# Fitting a helical minibinder to a charged and greasy sheet

The binding site on UPF0145 protein J0I78_07890, from Micrococcales, posed a problem of mixed chemistry. Its strands displayed hydrophobic side chains among acidic ones, with further charges on a neighboring helical stretch. Covering hydrophobic groups is generally favorable, but taking water away from a charge is costly unless a polar partner replaces it.

Target sequence: MIVVTTNDIPGYRITQVLGEVMGLTVRSTNFAQGFTAGFRSLGGGEIPEFTKIMYESRNDVMNRMLGEAQNRGANAVVAMRFDTDSIGNFTEVCAYGTAVVIEPLAVPAPPTA

Starting minibinder, 94 residues: DRLVSANSPEFKEVARLAKRLARELGKKFGIDEKIVQKVIRLLEGIKRISASRFNLLRQIVRDYKKEVDNGKASKESKLIFLAKSQRIARRALQ

This is the structural model for those sequences.
């Protein structure tokens, strides 16, 4: 399944718009605050455990979004975004986009001769 | 995409269920009442919603209700229900 952050896919035409899909997880803000405090204690470098958790969260919400798109019969997602937000004392991680059906642009007809 | 009016019976039915499920989270499961009320207020502010967003909201509500009815709603799935509902309602208000 093709996923892009743009509104179109070069070489393809959108034939159906199947609507918004999303994958979302929620994490404790206290967990994220604990990583921030540890980061400052280490002098501000990358914290590999936090980086791994963020990669895993991104992949998780992406897969959840793609599963919803596939269930609707989509073969692509356009205008895909990752976003985070708060809900009370929790942090949500979200991947969302527009599920679509695409087809390749028409191949020029062969010469009649 | 067609618009669904918040006055339609189909929207009212889904919104009633979503709000009832959200209130139970505050009353029975100790989720912060401020979170619950924010989601309820956003849902109540919807006047019109695209059919595709309405279908997404309806699916989220039905899936969560199924988890509750089967005794399988985790703390994570409760928060996911609230977060997804909040996002859809905010987008419908834009």
């Amino acid at each position: 399944m093709i996923v892009v952050t743009t509104n179109d896919i070069p070489g393809y035409r959108i034939t159906q718009v199947l609507g918004e899909v999303m994958g979302l997880t929620v994490r404790s803000t206290n967990f994220a605050q604990g990583f921030t405090a540890g980061f400052r204690s280490l002098g501000g470098g990358e914290i590999p455990e936090f980086t791994k958790i963020m990669y895993e969260s991104r992949n998780d919400v992406m897969n959840r979004m793609l599963g919803e798109a596939q269930n609707r019969g989509a073969n692509a997602v356009v205008a895909m975004r990752f976003d985070t937000d708060s809900i009370g004392n929790f942090t949500e991680v979200c991947a969302y986009g527009t599920a679509v059906v695409i087809e390749p642009l028409a191949v020029p007809a062969p010469p009649t001769a | 995409d067609r618009l669904v009016s918040a006055n339609s019976p189909e929207f009212k039915e889904v919104a009633r269920l979503a709000k009832r499920l959200a209130r139970e989270l505050g009353k029975k499961f100790g989720i912060d009442e401020k979170i619950v009320q924010k989601v309820i207020r956003l849902l109540e502010g919807i006047k019109r919603i695209s059919a595709s967003r309405f279908n997404l909201l309806r699916q989220i509500v039905r899936d969560y209700k199924k988890e509750v009815d089967n005794g399988k709603a985790s703390k994570e799935s409760k928060l996911i229900f609230l977060a997804k509902s909040q996002r859809i309602a905010r987008r419908a208000l834009q």

All structures and binding effects described here were computed, and confirming them would take experiments.

In the starting model, the binder's helix 4 supplied most of the interface. Its L79, I80, A83 and K84 covered a patch that included target M22, L24, V26 and F90. Binder R87 formed salt bridges with target D83 and E92, R90 with target D85, R91 with target E20, and E76 with target R64. A script chose the changes, applying each trial to the best design so far, here called the working design.

## Trial 1: I80M

The I80M mutant was predicted to bind the target less avidly than the starting design. In helix 4, I80 had rested against target L24 and T25. Methionine only grazed target L24, V26 and R64, although binder I88 gained contact with target M22. The branched isoleucine probably fitted this surface more snugly than a flexible chain, and it was retained.

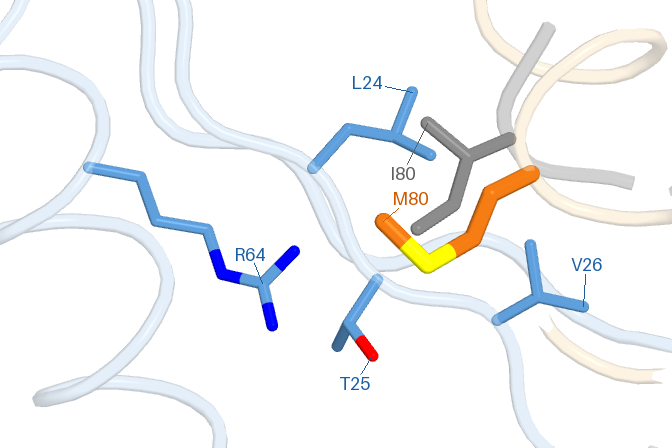
I80M near target L24, T25, V26 and R64, with the old side chain gray, the new one orange and target residues blue. Here and below, any dashes link polar atoms that lie close in one sampled model; a bond that most other predictions lack is treated as absent in the text.

## Trial 2: A83N

Versus the working design, A83N was predicted to bind far worse. A83, in helix 4, had sat against target L24 and E92, and with asparagine the binder could not be placed reliably. This suggested a close approach with little room for a larger, polar group. Alanine stayed.

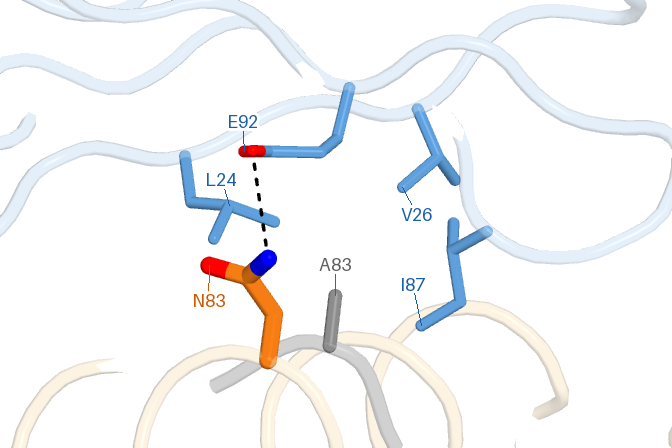
A83N beside target L24, V26, I87 and E92.

## Trial 3: A83F+K84Y

With A83F+K84Y in place, the modelled binder appeared to fall far short of the working design. A83 had contacted target L24 and E92, and its neighbor K84 had lain along target M22 and L24. The variant had no dependable binding arrangement. Aromatic rings may have been too bulky for this face of helix 4, but neither could be blamed individually, and both were dropped.

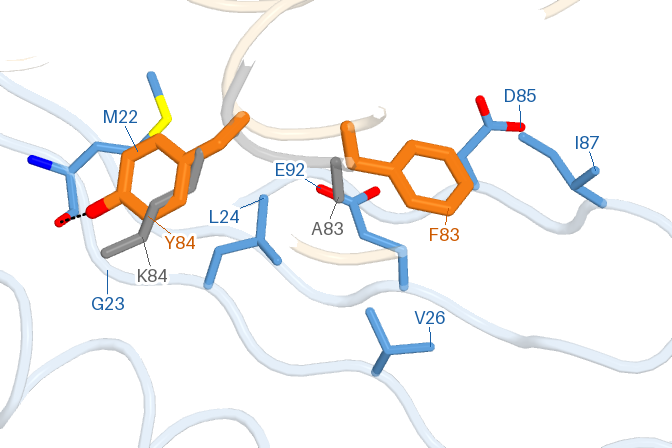
A83F+K84Y with target residues including M22, L24, V26, I87 and E92.

## Trial 4: I35Q+Q86H

The binder with I35Q+Q86H was predicted to underperform the working design and was set aside. In helix 2, I35 had covered target I87 and G88, whereas glutamine kept only the former. In helix 4, Q86H traded glancing contacts with target S86 and I87 for equally light ones with target D85 and E92, and binder R87 lost its packing against that glutamate. Either reduced hydrophobic cover or disturbance around R87 could have been responsible.

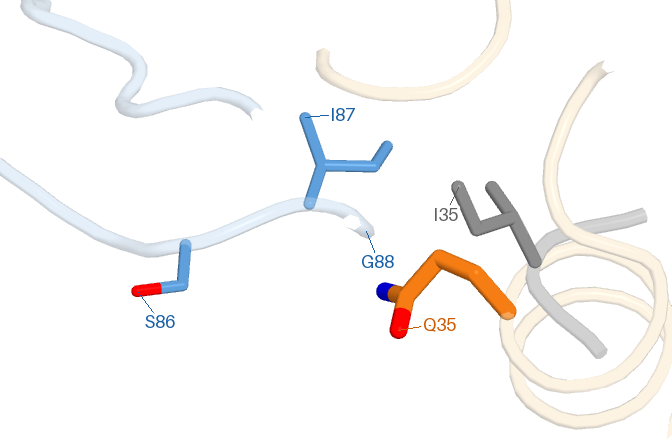
I35Q next to target S86, I87 and G88.

## Trial 5: A83L+R90K

A83L+R90K likely made a far poorer binder than the working design, according to the prediction. Before, A83 had met target L24 and E92, and R90 had paired with target D85; afterward, no trustworthy complex emerged. Crowding at binder position 83 was again plausible, though lysine, which keeps arginine's charge with less reach, may have contributed. Neither change was kept.

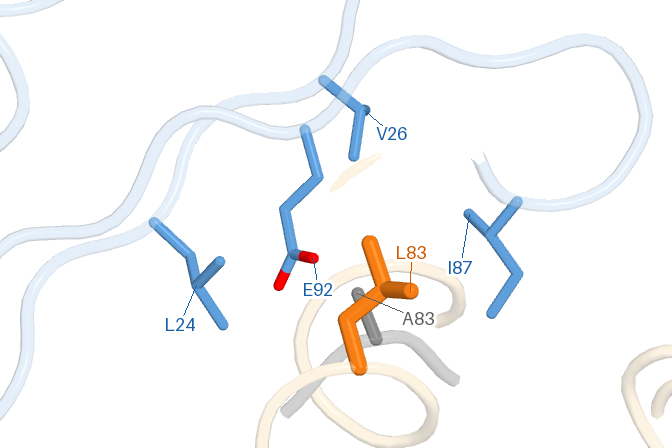
A83L among target L24, V26, I87 and E92.

## Trial 6: E33P+Q59R

With E33P+Q59R included, the binder was expected to outbind the working design. In helix 3, Q59 had merely brushed target R72. Arginine formed a salt bridge with target E68, hydrogen-bonded to the backbone of target E20 and lay against target R72 despite their shared positive charge. Position 33, in helix 2, made no lasting target contact as either residue.

The longer reach of arginine offered the more visible explanation, but the trial could not separate it from an effect of proline on the fold. Both changes entered the working design.

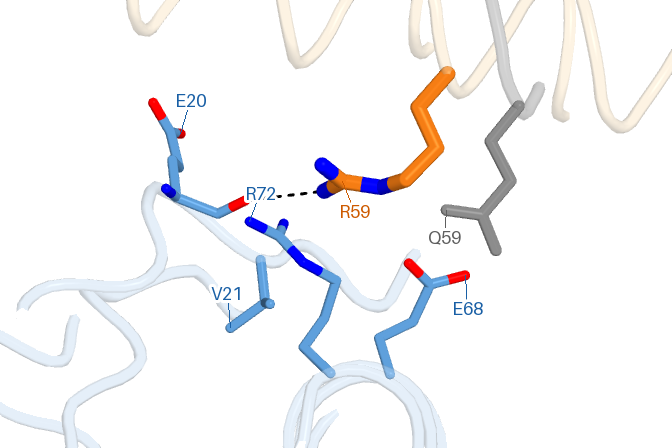
Q59R with target E20, V21, E68 and R72.

## Trial 7: R59N+E76W

The R59N+E76W mutant was predicted to bind less avidly than the working design and was discarded. The short asparagine lost R59's contacts with target E20, E68 and R72. In helix 4, tryptophan settled against target V26 and F90 but gave up E76's salt bridge to target R64. The added hydrophobic contact apparently did not repay the combined losses.

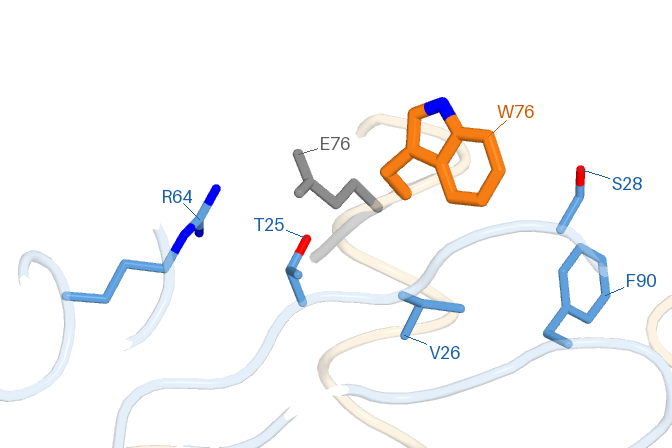
E76W near target V26, R64 and F90.

## Trial 8: L56Q+L82P

Versus the working design, L56Q+L82P was computed to bind far worse. L56, in helix 3, had leaned on target E20, while L82 had only skimmed target I87. The variant's position on the target was uncertain. Proline lacks the backbone hydrogen that a helix needs and may have distorted helix 4, although L56Q could also have mattered. Both leucines stayed.

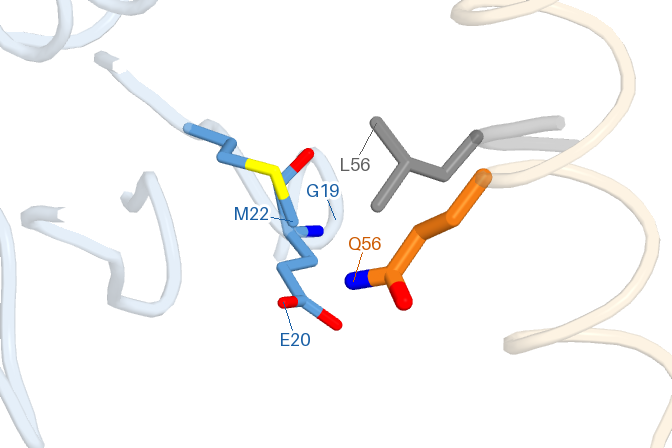
L56Q, overlaid on the earlier design's pose, with target G19, E20 and M22.

## Trial 9: N55D

N55D likely gave a better binder than the working design, by prediction. N55, in helix 3, had no persistent partner on the target, whereas aspartate formed a salt bridge with target R72. Because the two side chains are nearly the same size, the added negative charge was the probable cause. N55D was carried forward.

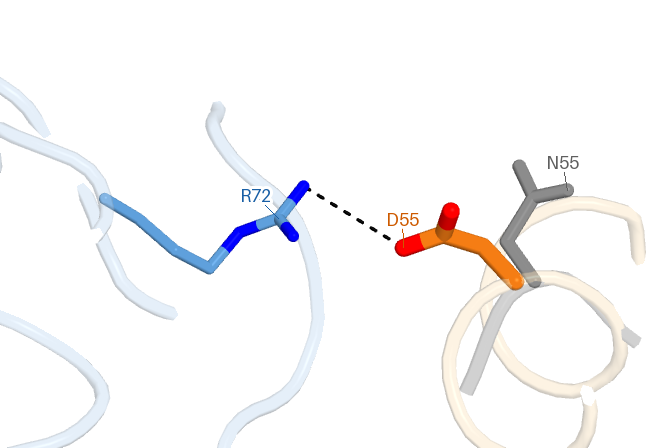
N55D and target R72.

## Trial 10: D55Y+A83Y

The binder with D55Y+A83Y was predicted to underperform the working design by a wide margin. Y55 lost the salt bridge to target R72. Y83 kept alanine's contacts with target L24 and E92, lay against target V26, I87 and F90, and hydrogen-bonded to the backbone of target I87.

Elsewhere, binder D32 engaged target G88 and N89, but I35 left target G88, and R59 lost its hydrogen bond to target E20 and its packing against target R72. The ring may have been accommodated only by shifting the binder, so its many contacts were a poor guide to the overall fit. Both changes were rejected.

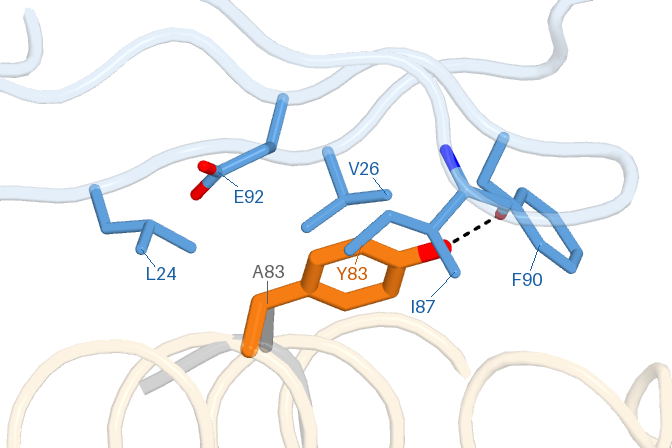
A83Y with target L24, V26, I87, F90 and E92.

## Trial 11: L25Q

With L25Q in place, the modelled binder appeared to outbind the working design. This loop position had no consistent target contact before or after. Meanwhile, binder R59 lost its salt bridge to target E68, and I80 lost contact with target T25. The contacts did not explain the gain. L25Q joined the working design.

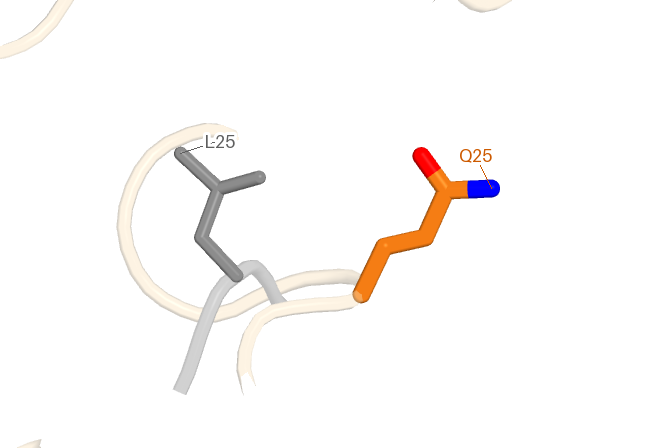
L25Q, with no target residue near enough to draw.

## Trial 12: L56F+I80T

With L56F+I80T included, the binder was expected to underperform the working design. Phenylalanine kept the contact with target E20 and added target M22, while threonine still met target L24. Binder K84 gained a hydrogen bond to the backbone of target M22 and a salt bridge to target E68, and binder D63 no longer sat near that like charge. However, A83 lost contact with target I87.

These mostly favorable-looking shifts did not account for the result. Placing polar threonine against a leucine was one possible cost. Neither change was adopted.

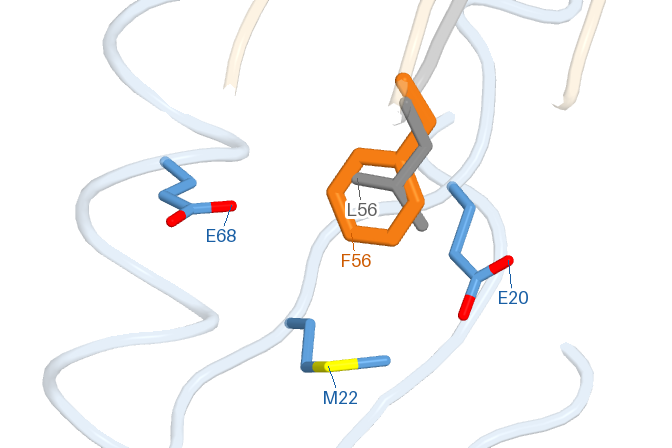
L56F beside target E20, M22 and E68.

## Trial 13: R91K

The R91K mutant was predicted to bind about as well as the working design. Lysine preserved the salt bridge from helix 4 to target E20, suggesting that positive charge mattered more here than the shape of the charged group. The working design kept R91.

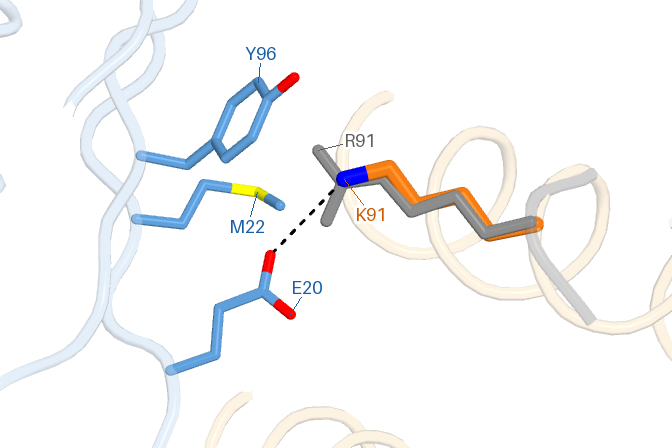
R91K near target E20, M22 and Y96.

## Trial 14: L56A

Versus the working design, L56A was predicted to bind worse. Alanine scarcely reached target E20, where leucine had rested. Binder D55 also lost its salt bridge to target R72, and R59 its hydrogen bond to target E20, although K84 gained a salt bridge to target E68. Leucine may have helped seat helix 3 so that its polar neighbors met their partners, and it was retained.

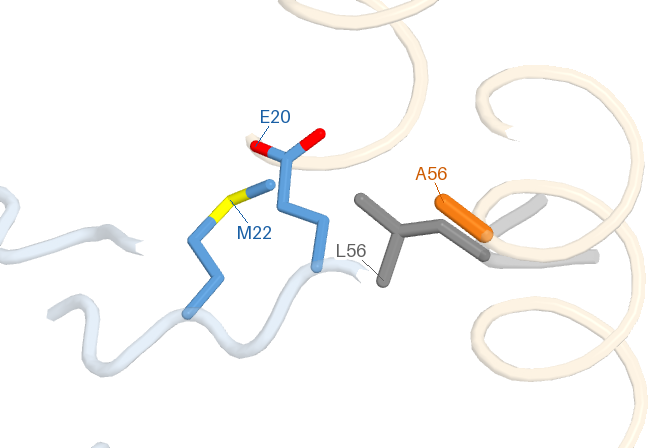
L56A with target E20 and M22.

## Trial 15: R59N+K84I

R59N+K84I likely made a far poorer binder than the working design, as computed. Isoleucine preserved K84's contacts with target M22 and L24. Asparagine lost the hydrogen bond to target E20 and only brushed target R72, which also parted from binder D55. A new salt bridge joined binder R53 to target E20. Loosening of helix 3 seemed plausible, as in trial 7, but R59N was never tested alone. The pair was dropped.

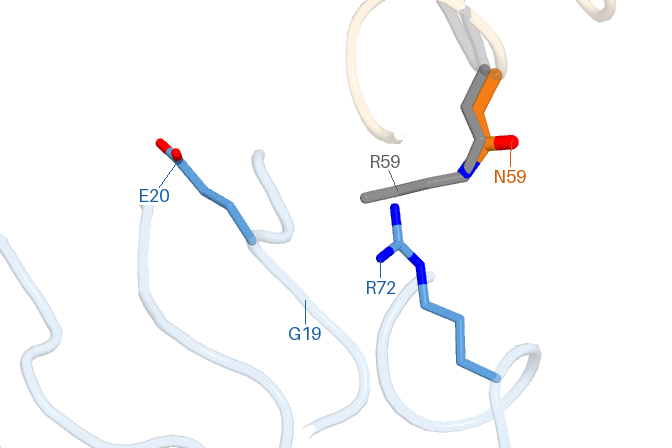
R59N near target G19, E20 and R72.

## Trial 16: I80W+R87L

The binder with I80W+R87L was predicted to fall far below the working design. I80 had contacted target L24, while R87 had lain across target M22 and C94 and paired with target D83 and E92. No convincing bound structure remained. Leucine could have left those acids covered without a countercharge, and tryptophan could have crowded the sheet. Neither was kept.

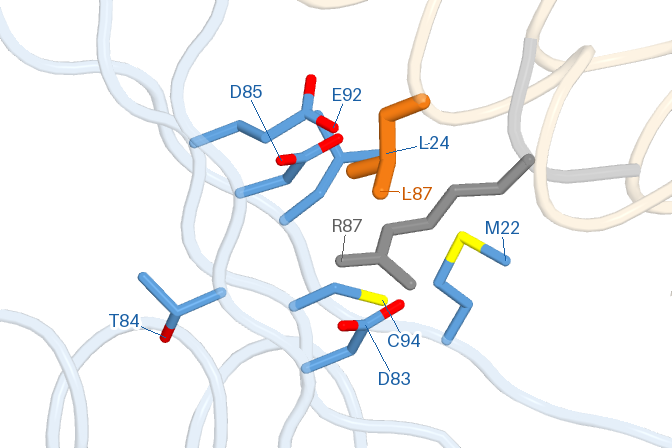
R87L with target residues including M22, D83, D85, E92 and C94.

## Trial 17: I35Y+K75W

With I35Y+K75W in place, the modelled binder appeared far weaker than the working design. I35 had spanned target I87, G88 and F90, but tyrosine held only the first. In helix 4, tryptophan pressed against target F90, which K75 had hardly reached.

Binder R53 gained a salt bridge to target E20, and I80 gained target T25 and V26. Against this, D55 parted from target R72, A83 from target I87, and R59 from the backbone of target E20. The larger rings may have tilted the binder, and both were discarded.

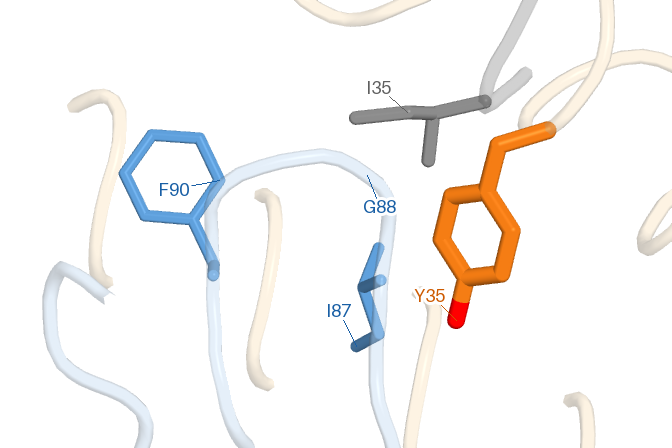
I35Y beside target I87, G88 and F90.

## Trial 18: N7K

With N7K included, the binder was expected to track the working design closely. Neither side chain at this loop position engaged the target, so the extra charge was probably too remote to matter. N7 stayed.

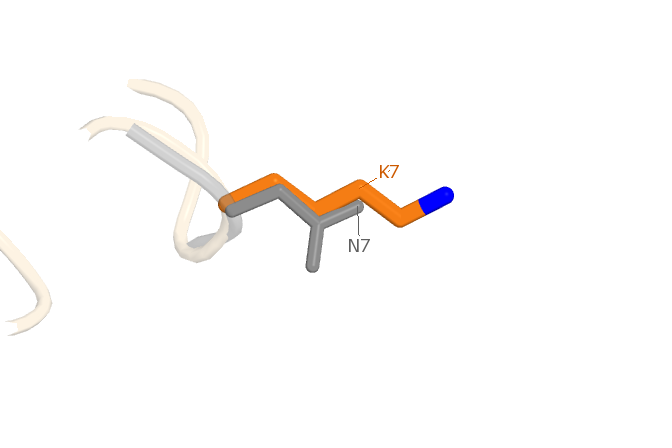
N7K, with no target residue close enough to show.

## The final design

The best design was the one reached in trial 11, carrying L25Q+E33P+N55D+Q59R. It was predicted to bind far better than the start, and its interface was modelled with confidence.

Final sequence: DRLVSANSPEFKEVARLAKRLAREQGKKFGIDPKIVQKVIRLLEGIKRISASRFDLLRRIVRDYKKEVDNGKASKESKLIFLAKSQRIARRALQ

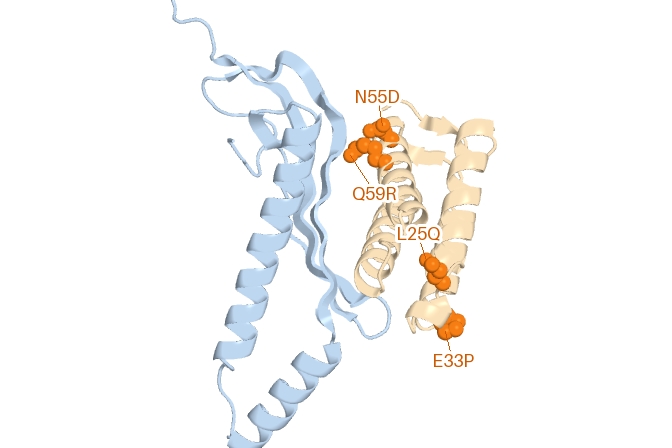
The final complex, with the target pale blue, the binder pale orange and side chains that differ from the start as orange spheres.

## What this target wanted from a binder

The predictions favored an unbroken helix 4 lying close to the sheet. That meant hydrophobic L79 against target V26 and F90, branched I80 against target L24, and the long chain of K84 over target M22 and L24. Binder position 83 seemed to need a very small residue, since every variant that enlarged it fared far worse, though only asparagine was tried alone. From helix 2, aliphatic I35 covered the target's turn around G88.

Around this core, the favored designs matched charges: R87 with target D83 and E92, R90 with target D85, arginine or lysine at 91 with target E20, and E76 with target R64. On helix 3, they combined an acid at 55 for target R72, leucine at 56, and an arginine at 59 that reached the backbone of target E20. Among these charges, only positions 55 and 91 were tested singly. Q25 was also favored, for reasons the contacts left open.

The predictions argued against shrinking L56 or replacing I80 with methionine. Less directly, through paired changes, they also disfavored proline within helix 4, aromatic bulk on the binding face, and giving up salt bridges for more hydrophobic contact.